# A nanobody against a DUF2835 protein, one design at a time

The surface we are looking at is a patch of strands with a helix alongside, where hydrophobic side chains lie among arginines and lysines. It belongs to a DUF2835 domain-containing protein from Alteromonadaceae, and the binder covering it was a nanobody. All structures and binding effects here were computed rather than measured, and they may be mistaken.

Here is the target: MQTFYFTLSLKYELCERLYIPGTNTVVMRADNGKRIQLPVRNLRPHVSPIGIKGRFRLIIDDNNKIKSFEKIA

And here is the starting nanobody: EVQLVESGGGVVQPGGSLRLSCAASGFISDYYIMYWYRQAAGIERELIASILGDGPTRYVDSVKGRFTISRDNSENTMYLQMNSLRAEDTGLYYCAAGRLFRLANEPDKEYWGQGTLVTVSS

Predicted complex (target, then binder):
Amino acid sequence: MQTFYFTLSLKYELCERLYIPGTNTVVMRADNGKRIQLPVRNLRPHVSPIGIKGRFRLIIDDNNKIKSFEKIA
Amino acid sequence: EVQLVESGGGVVQPGGSLRLSCAASGFISDYYIMYWYRQAAGIERELIASILGDGPTRYVDSVKGRFTISRDNSENTMYLQMNSLRAEDTGLYYCAAGRLFRLANEPDKEYWGQGTLVTVSS
Repeated sequence: MQTFYFTLSLKYELCERLYIPGTNTVVMRADNGKRIQLPVRNLRPHVSPIGIKGRFRLIIDDNNKIKSFEKIA
Repeated sequence: EVQLVESGGGVVQPGGSLRLSCAASGFISDYYIMYWYRQAAGIERELIASILGDGPTRYVDSVKGRFTISRDNSENTMYLQMNSLRAEDTGLYYCAAGRLFRLANEPDKEYWGQGTLVTVSS
């Protein structure tokens, strides 16, 4: 199990790009500076009228399968 | 298109303080994270602090409480205030800027400074 943390402050207009046809994955920088590729389906539930704001925790297993991606603050 | 230039490094005694500056020559959007990294001899470069826009900051445990990152967007400059310096803080300090977020098919642009040397010795 590996854990990564993200501090996000994405305005709503940027989040609209998650819905562009053919868009499957994004690359985000974790708090430790590593670039992590995630499916857009893991981000879309967190879109609100103010965009995506908060701190998020990603948990992946030893096979790089996503176990969870959830807002923690 | 963007250049980052560090300054403020020098020689200081243990327990002392230094303030590093990172001046940017060009526009860095609010969707970029700015970072301070340091590199001691024979060790991989390590991320020590980051700031997103003018808001959230993060620090590694080894500098938490001693170092403070800040950004003055009107002067296009990021700072690192380093207090209670230790010999283990000796190294070359780099500022960097990169995208917080991008679609996978977009270019990954990063900007790096040349580094400023900090030496902590008695």

Numbering runs sequentially along each chain, without an antibody scheme. At the start, the binder's CDR3 made backbone hydrogen bonds to target Thr25, Val27 and Arg29, while its Leu100 and Phe101 rested on neighbouring hydrophobic residues. Its acidic side chains paired with target Arg17, Arg29 and Arg35. CDR1 reached target Leu14, and CDR2 lay against target Thr7, Ser9 and Asp31.

## 1. Y31I+R58K+G98A

For binding to the target, Y31I+R58K+G98A was predicted to be harmful. Binder Tyr31 had leaned on target Leu14, binder Arg58 had bonded to target Thr7 and Asp31, and binder Gly98 had grazed target Arg29. The variant could not be placed reliably, so we cannot say which change mattered. The starting design stayed.

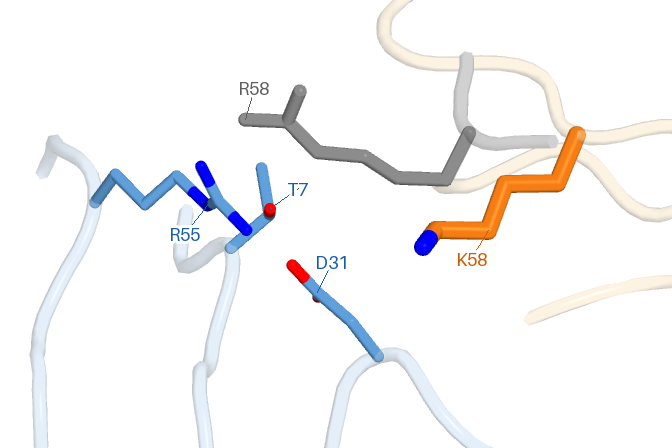
R58K beside target Thr7, Asp31 and Arg55, with the old side chain gray, the new one orange and target residues blue. Only one of the repeated predictions is pictured each time, with dashes for its possible hydrogen bonds; only those that persist from model to model count as bonds in the text.

## 2. R99Q

With R99Q, predicted binding moved upward. In CDR3, Arg99 had placed a positive charge near target Arg17. Glutamine kept the backbone hydrogen bond to target Arg29 without that charge, so relief of repulsion is the likely explanation. This design became the running best.

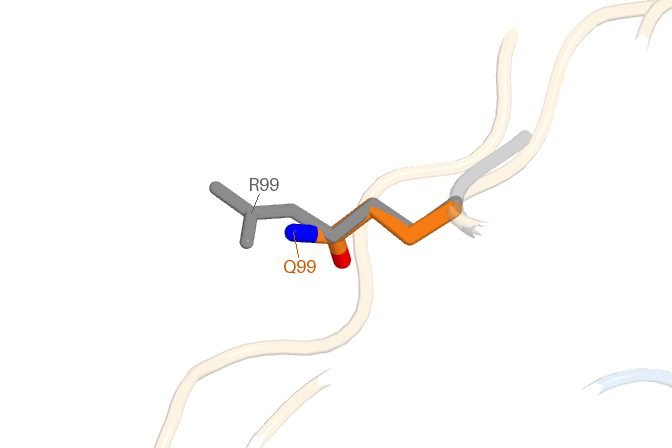
R99Q, with no target residue near enough to be drawn.

## 3. L100M+F101L

The L100M+F101L variant was modelled to bind the target better. Flexible Met100 kept the binder's contacts with target Leu8 and Leu10 and added Ser9. The smaller binder Leu101 held on to target Leu10, Val26 and Met28, but let go of Leu14 and Leu18.

In CDR2, Asp54 gained a hydrogen bond to target Ser9 and a salt bridge to target Lys53, while binder Pro56 left target Thr7. Perhaps the pair let the nanobody settle differently. Both substitutions were carried forward.

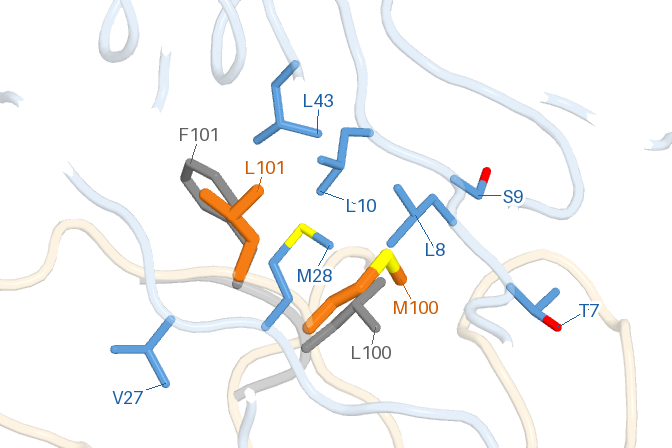
L100M+F101L among target Leu8, Ser9, Leu10 and Met28.

## 4. L101R

Applied to this binder, L101R was predicted to be severely detrimental. The leucine had nestled against target Leu10, Val26 and Met28, and with arginine no dependable complex emerged. Burying a charge among nonpolar side chains is costly, which probably explains the result.

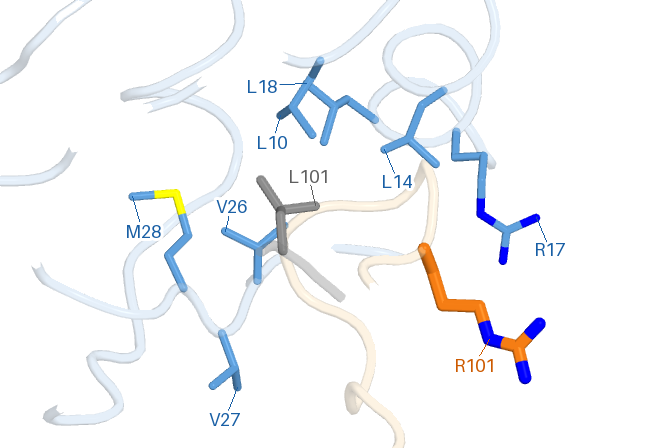
L101R laid onto the earlier design's pose, near target Leu10, Arg17, Val26 and Met28.

## 5. R58F+N105S

The R58F+N105S variant's affinity was estimated to be lower than that of the running best. Binder Phe58 still touched target Asp31, but gave up arginine's salt bridge there and its hydrogen bond to target Thr7. In CDR3, Ser105 lost a glancing contact with target Thr23, which binder Leu103 also left. The bridge from binder Asp54 to target Lys53 went too. Lost polar contacts may be responsible, though the two substitutions cannot be separated here.

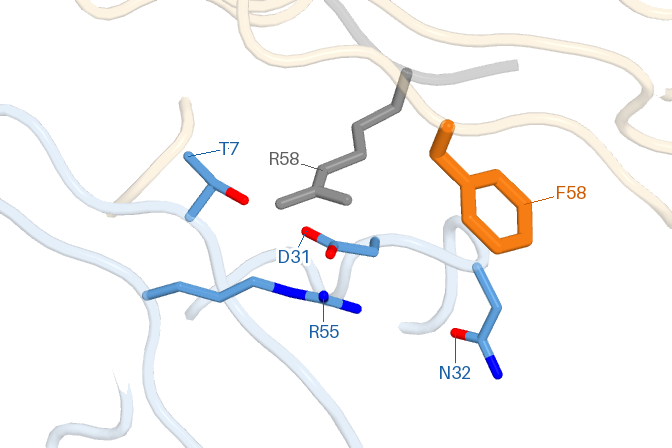
R58F near target Thr7, Asp31, Asn32 and Arg55.

## 6. L103Q

For predicted binding, L103Q was very harmful. In CDR3, Leu103 had lain against target Arg17 and Thr23. Glutamine exchanged the packing on Arg17 for a hydrogen bond to its backbone, and binder Asp54 lost target Ser9 and Lys53. An arginine has a nonpolar stem, and covering it may have been worth more than the new bond.

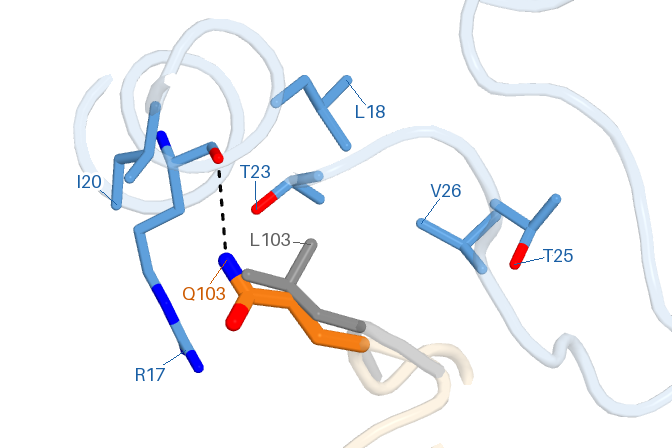
L103Q beside target Arg17, Leu18 and Thr23.

## 7. R58K+E106D+E110Y

R58K+E106D+E110Y sent predicted binding sharply downward. Binder Lys58 and Asp106 preserved the salt bridges to target Asp31 and Arg17, respectively, although the hydrogen bond to target Thr7 disappeared. Binder Tyr110 merely rested on target Arg29, where glutamate had paired with Arg29 and Arg35, and binder Arg102 now sat near target Arg35. Removing an acid from this basic patch is a plausible cause, but it was not tested alone.

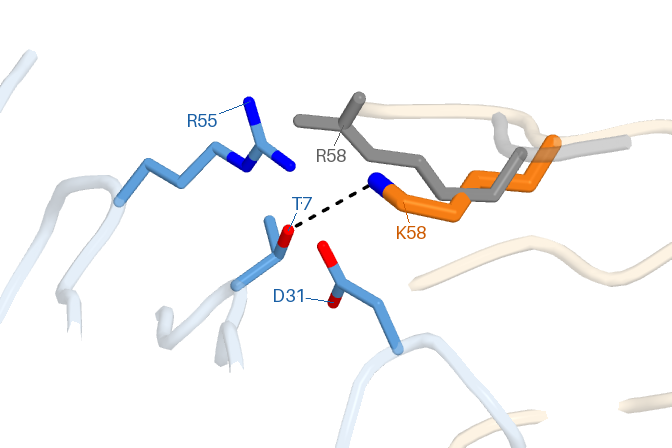
R58K with target Thr7, Asp31 and Arg55.

## 8. Q99R+M100R

The Q99R+M100R variant was expected to bind the target far worse. It had no trustworthy placement, so we can only reason from earlier contacts. Binder Arg99 restored the charge that had sat near target Arg17, and binder Arg100 put another where methionine had covered target Leu8 and Leu10. Either could have hurt.

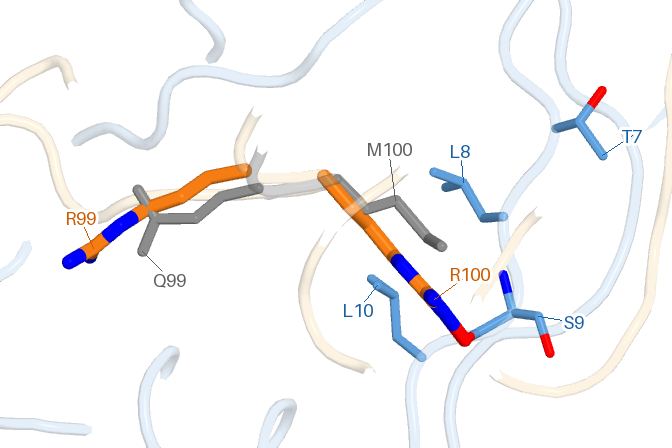
Q99R+M100R with target Thr7, Leu8, Ser9 and Leu10.

## 9. D30R+L103V+E110R

Applied to the running best, D30R+L103V+E110R was predicted to be strongly detrimental. Binder Asp30, in CDR1, had paired with target Lys11, and binder Glu110 with target Arg29 and Arg35. Both charges were now reversed, and the side chain facing target Arg17 was shortened. No convincing complex formed in the model, plausibly because attraction had turned into repulsion.

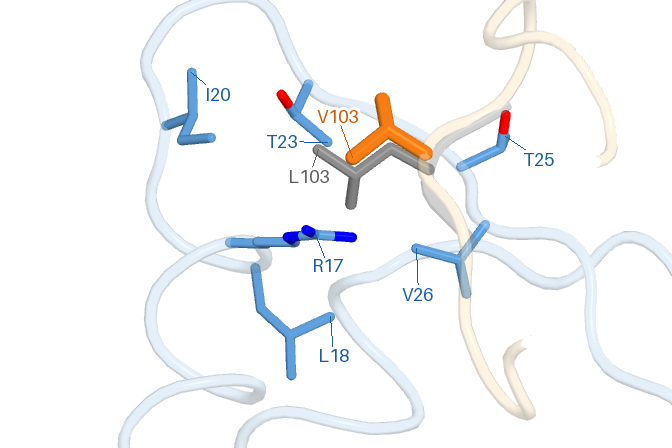
L103V near target Arg17, Leu18 and Thr23.

## 10. M100L+L101F+A104P

The estimated affinity of M100L+L101F+A104P fell below that of the running best. This undid the substitutions of design 3, and binder Asp54 lost its partners, as did binder Asp30. Binder Pro104 touched target Thr25 and Val26, but alanine's backbone hydrogen bond to Thr25 was gone, consistent with proline having no amide hydrogen. The reversal alone might account for the decline, so proline's share is uncertain.

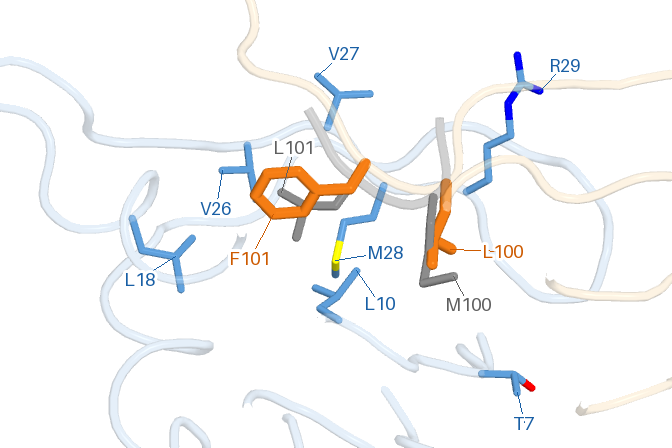
M100L+L101F among target Leu10, Leu18, Val26 and Met28.

## 11. L103V+E106D

For binding to the target, L103V+E106D was computed to be harmful. Both CDR3 side chains became shorter, yet valine still met target Arg17 and Thr23, and aspartate still paired with Arg17. Elsewhere, binder Asp108 lost its salt bridge to target Arg29. Beyond that, the contacts offer little explanation.

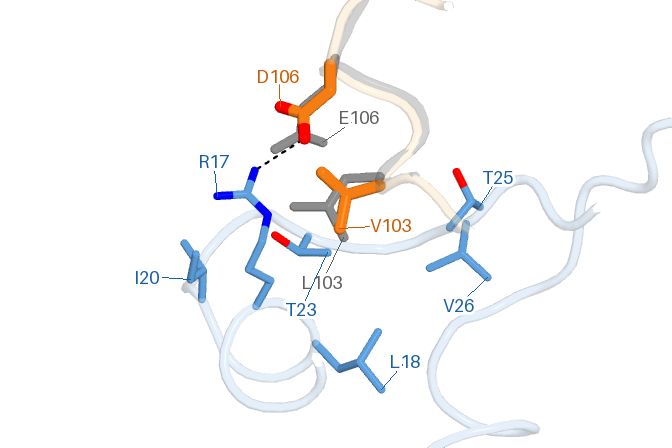
L103V+E106D beside target Arg17 and Thr23.

## 12. R58E

With R58E, predicted binding dropped steeply. This CDR2 arginine had formed a salt bridge with target Asp31, and glutamate put a negative charge beside that same acid. The hydrogen bond to target Thr7 vanished, along with binder Asp54's links to target Ser9 and Lys53. Local repulsion is the likely reason: even a largely basic surface has acidic spots.

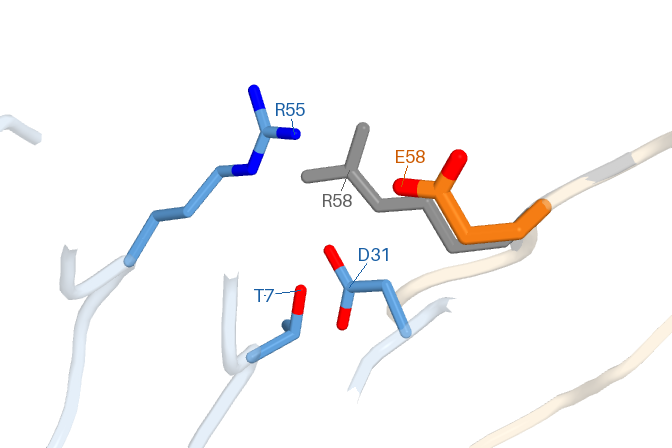
R58E near target Thr7, Asp31 and Arg55.

## 13. M100T

The M100T variant was modelled to bind the target worse. Threonine kept the backbone hydrogen bond to target Arg29 but lost methionine's packing along target Leu8, Ser9 and Leu10, and binder Asp54 again disengaged. The short, branched side chain apparently lacked the reach. Design 3 remained the running best.

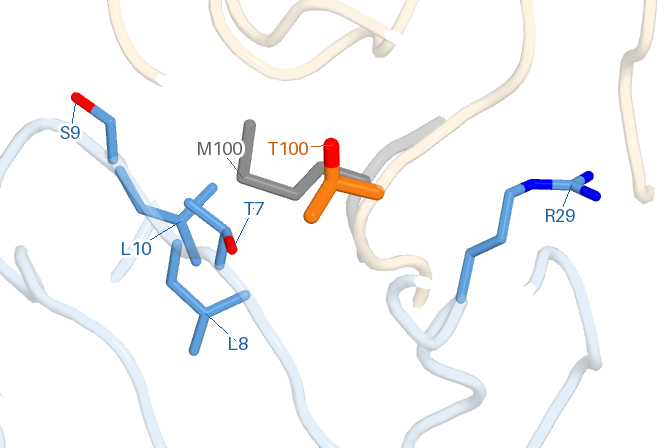
M100T beside target Leu8, Ser9, Leu10 and Arg29.

## 14. Y31D+G53S+R58F

Applied to this binder, Y31D+G53S+R58F was predicted to be beneficial. The binder's new Asp31 still touched target Leu14, and neighbouring binder Asp30 gained packing against target Lys11. Binder Ser53, like the glycine before it, made no lasting contact. Binder Phe58 rested on the target's Asp31, giving up arginine's polar bonds but also removing a positive charge near target Arg55.

A more negative binder may suit this surface. However, R58F also appeared in the unfavorable design 5, and no single substitution can take the credit. All three were carried forward.

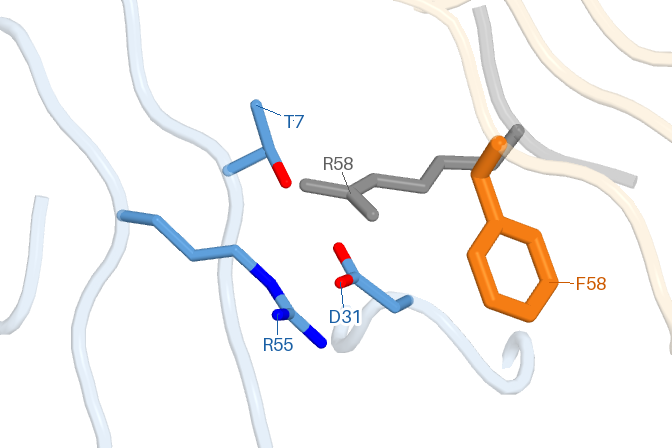
R58F beside target Thr7, Asp31 and Arg55.

## 15. G98Q+Q99W

The G98Q+Q99W variant's affinity was estimated to be lower than that of the new running best. Binder Gln98 gained a hydrogen bond to target Arg29, and binder Trp99 spread over target Val27, Met28, Arg29 and Arg35. But Arg29 lost its backbone hydrogen bond with binder position 99 and its salt bridge with binder Asp108. The added bulk may have displaced better interactions than it supplied.

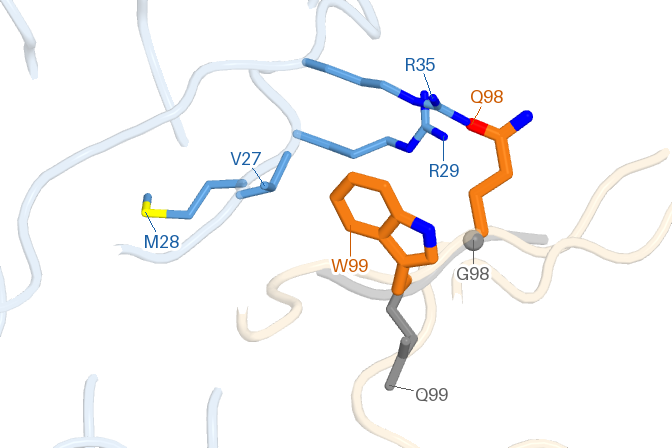
G98Q+Q99W with target Val27, Met28, Arg29 and Arg35.

## 16. F58K

For predicted binding, F58K was inconsequential. Lysine kept phenylalanine's contact with target Asp31 and added a salt bridge. Such a bridge can yield little once both charges have shed water, which may be what happened here. The running best kept Phe58.

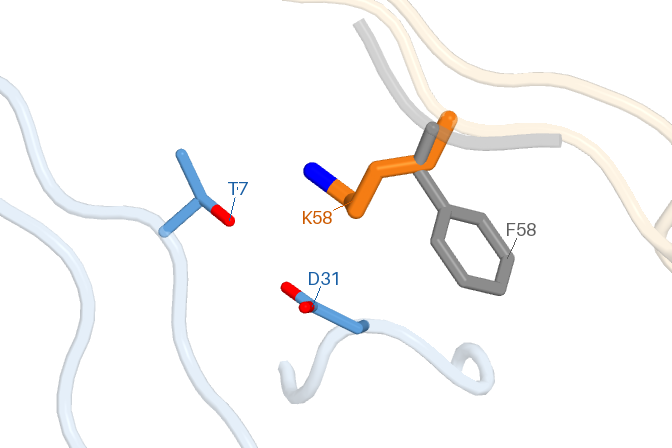
F58K beside target Thr7 and Asp31.

## 17. D31F+M100Q+L101F

D31F+M100Q+L101F took predicted binding a long way down. Binder Phe31 still touched target Leu14, and binder Phe101 added target Leu18. Binder Gln100 hydrogen-bonded to the backbone of target Ser9 but lost packing on target Leu8 and Ser9, while binder Asp54 lost target Lys53. A polar group on a hydrophobic patch, extra bulk and a missing negative charge could each have contributed.

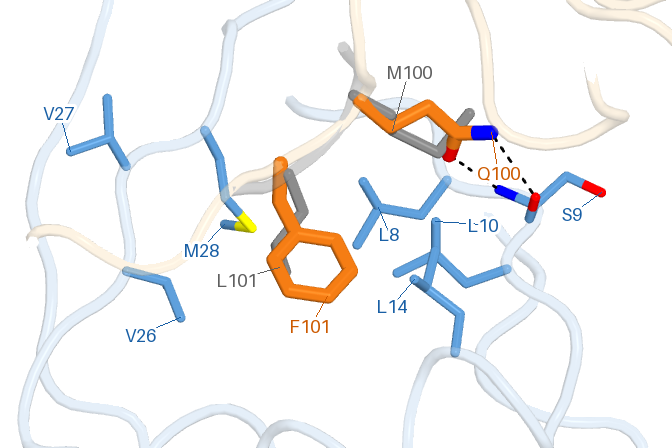
M100Q+L101F among target Leu8, Ser9, Leu10, Val26 and Met28.

## 18. N105T

The N105T variant was expected to bind the target about as well as the running best. Neither side chain at this CDR3 position made a steady contact, which probably explains the indifference. Binder Pro56 gained target Thr7, and binder Leu103 lost target Thr23. Asn105 was kept.

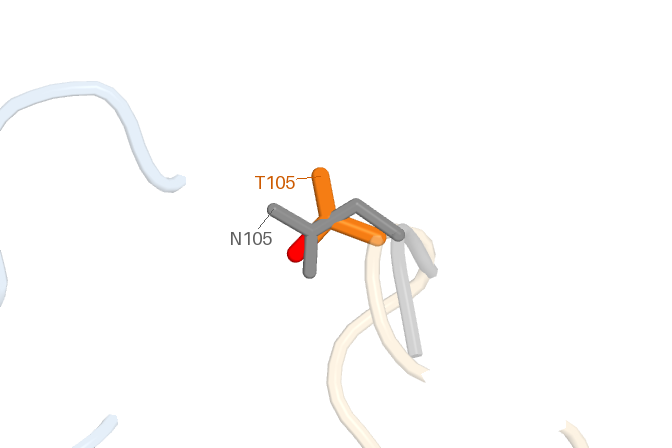
N105T, with no target residue within drawing distance.

## The overall best and what this target wants

Design 14 was the overall best. It carried Y31D+G53S+R58F+R99Q+L100M+F101L, had a confidently modelled interface, and was predicted to bind far better than the start.

Here is its sequence: EVQLVESGGGVVQPGGSLRLSCAASGFISDDYIMYWYRQAAGIERELIASILSDGPTFYVDSVKGRFTISRDNSENTMYLQMNSLRAEDTGLYYCAAGQMLRLANEPDKEYWGQGTLVTVSS

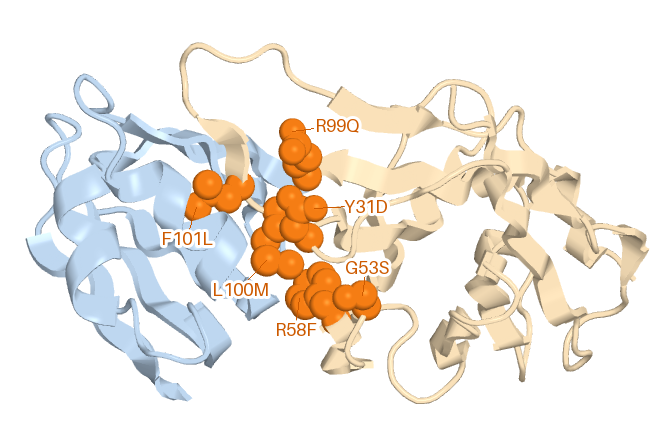
The whole final complex, with the target pale blue, the binder pale orange and side chains that differ from the start as orange spheres.

The predictions favored a CDR3 whose backbone, at positions 100, 102 and 104, bonded to target Arg29, Val27 and Thr25. Along that loop they favored neutral glutamine at 99, long nonpolar methionine at 100, and leucines at 101 and 103. Around this core, the binder's acids met the target's bases: Asp30 with Lys11, Asp54 with Lys53, Glu106 with Arg17, and Asp108 and Glu110 with Arg29 and Arg35. Binder position 58 accepted phenylalanine or lysine about equally.

The clearest things to avoid in the binder were arginine at 99 or 101, glutamate at 58, short threonine at 100 and polar glutamine at 103. Less certainly, because the substitutions came in groups, the predictions also argued against bulk at 98 and 99, proline at 104, and giving up the acids at 30 and 110.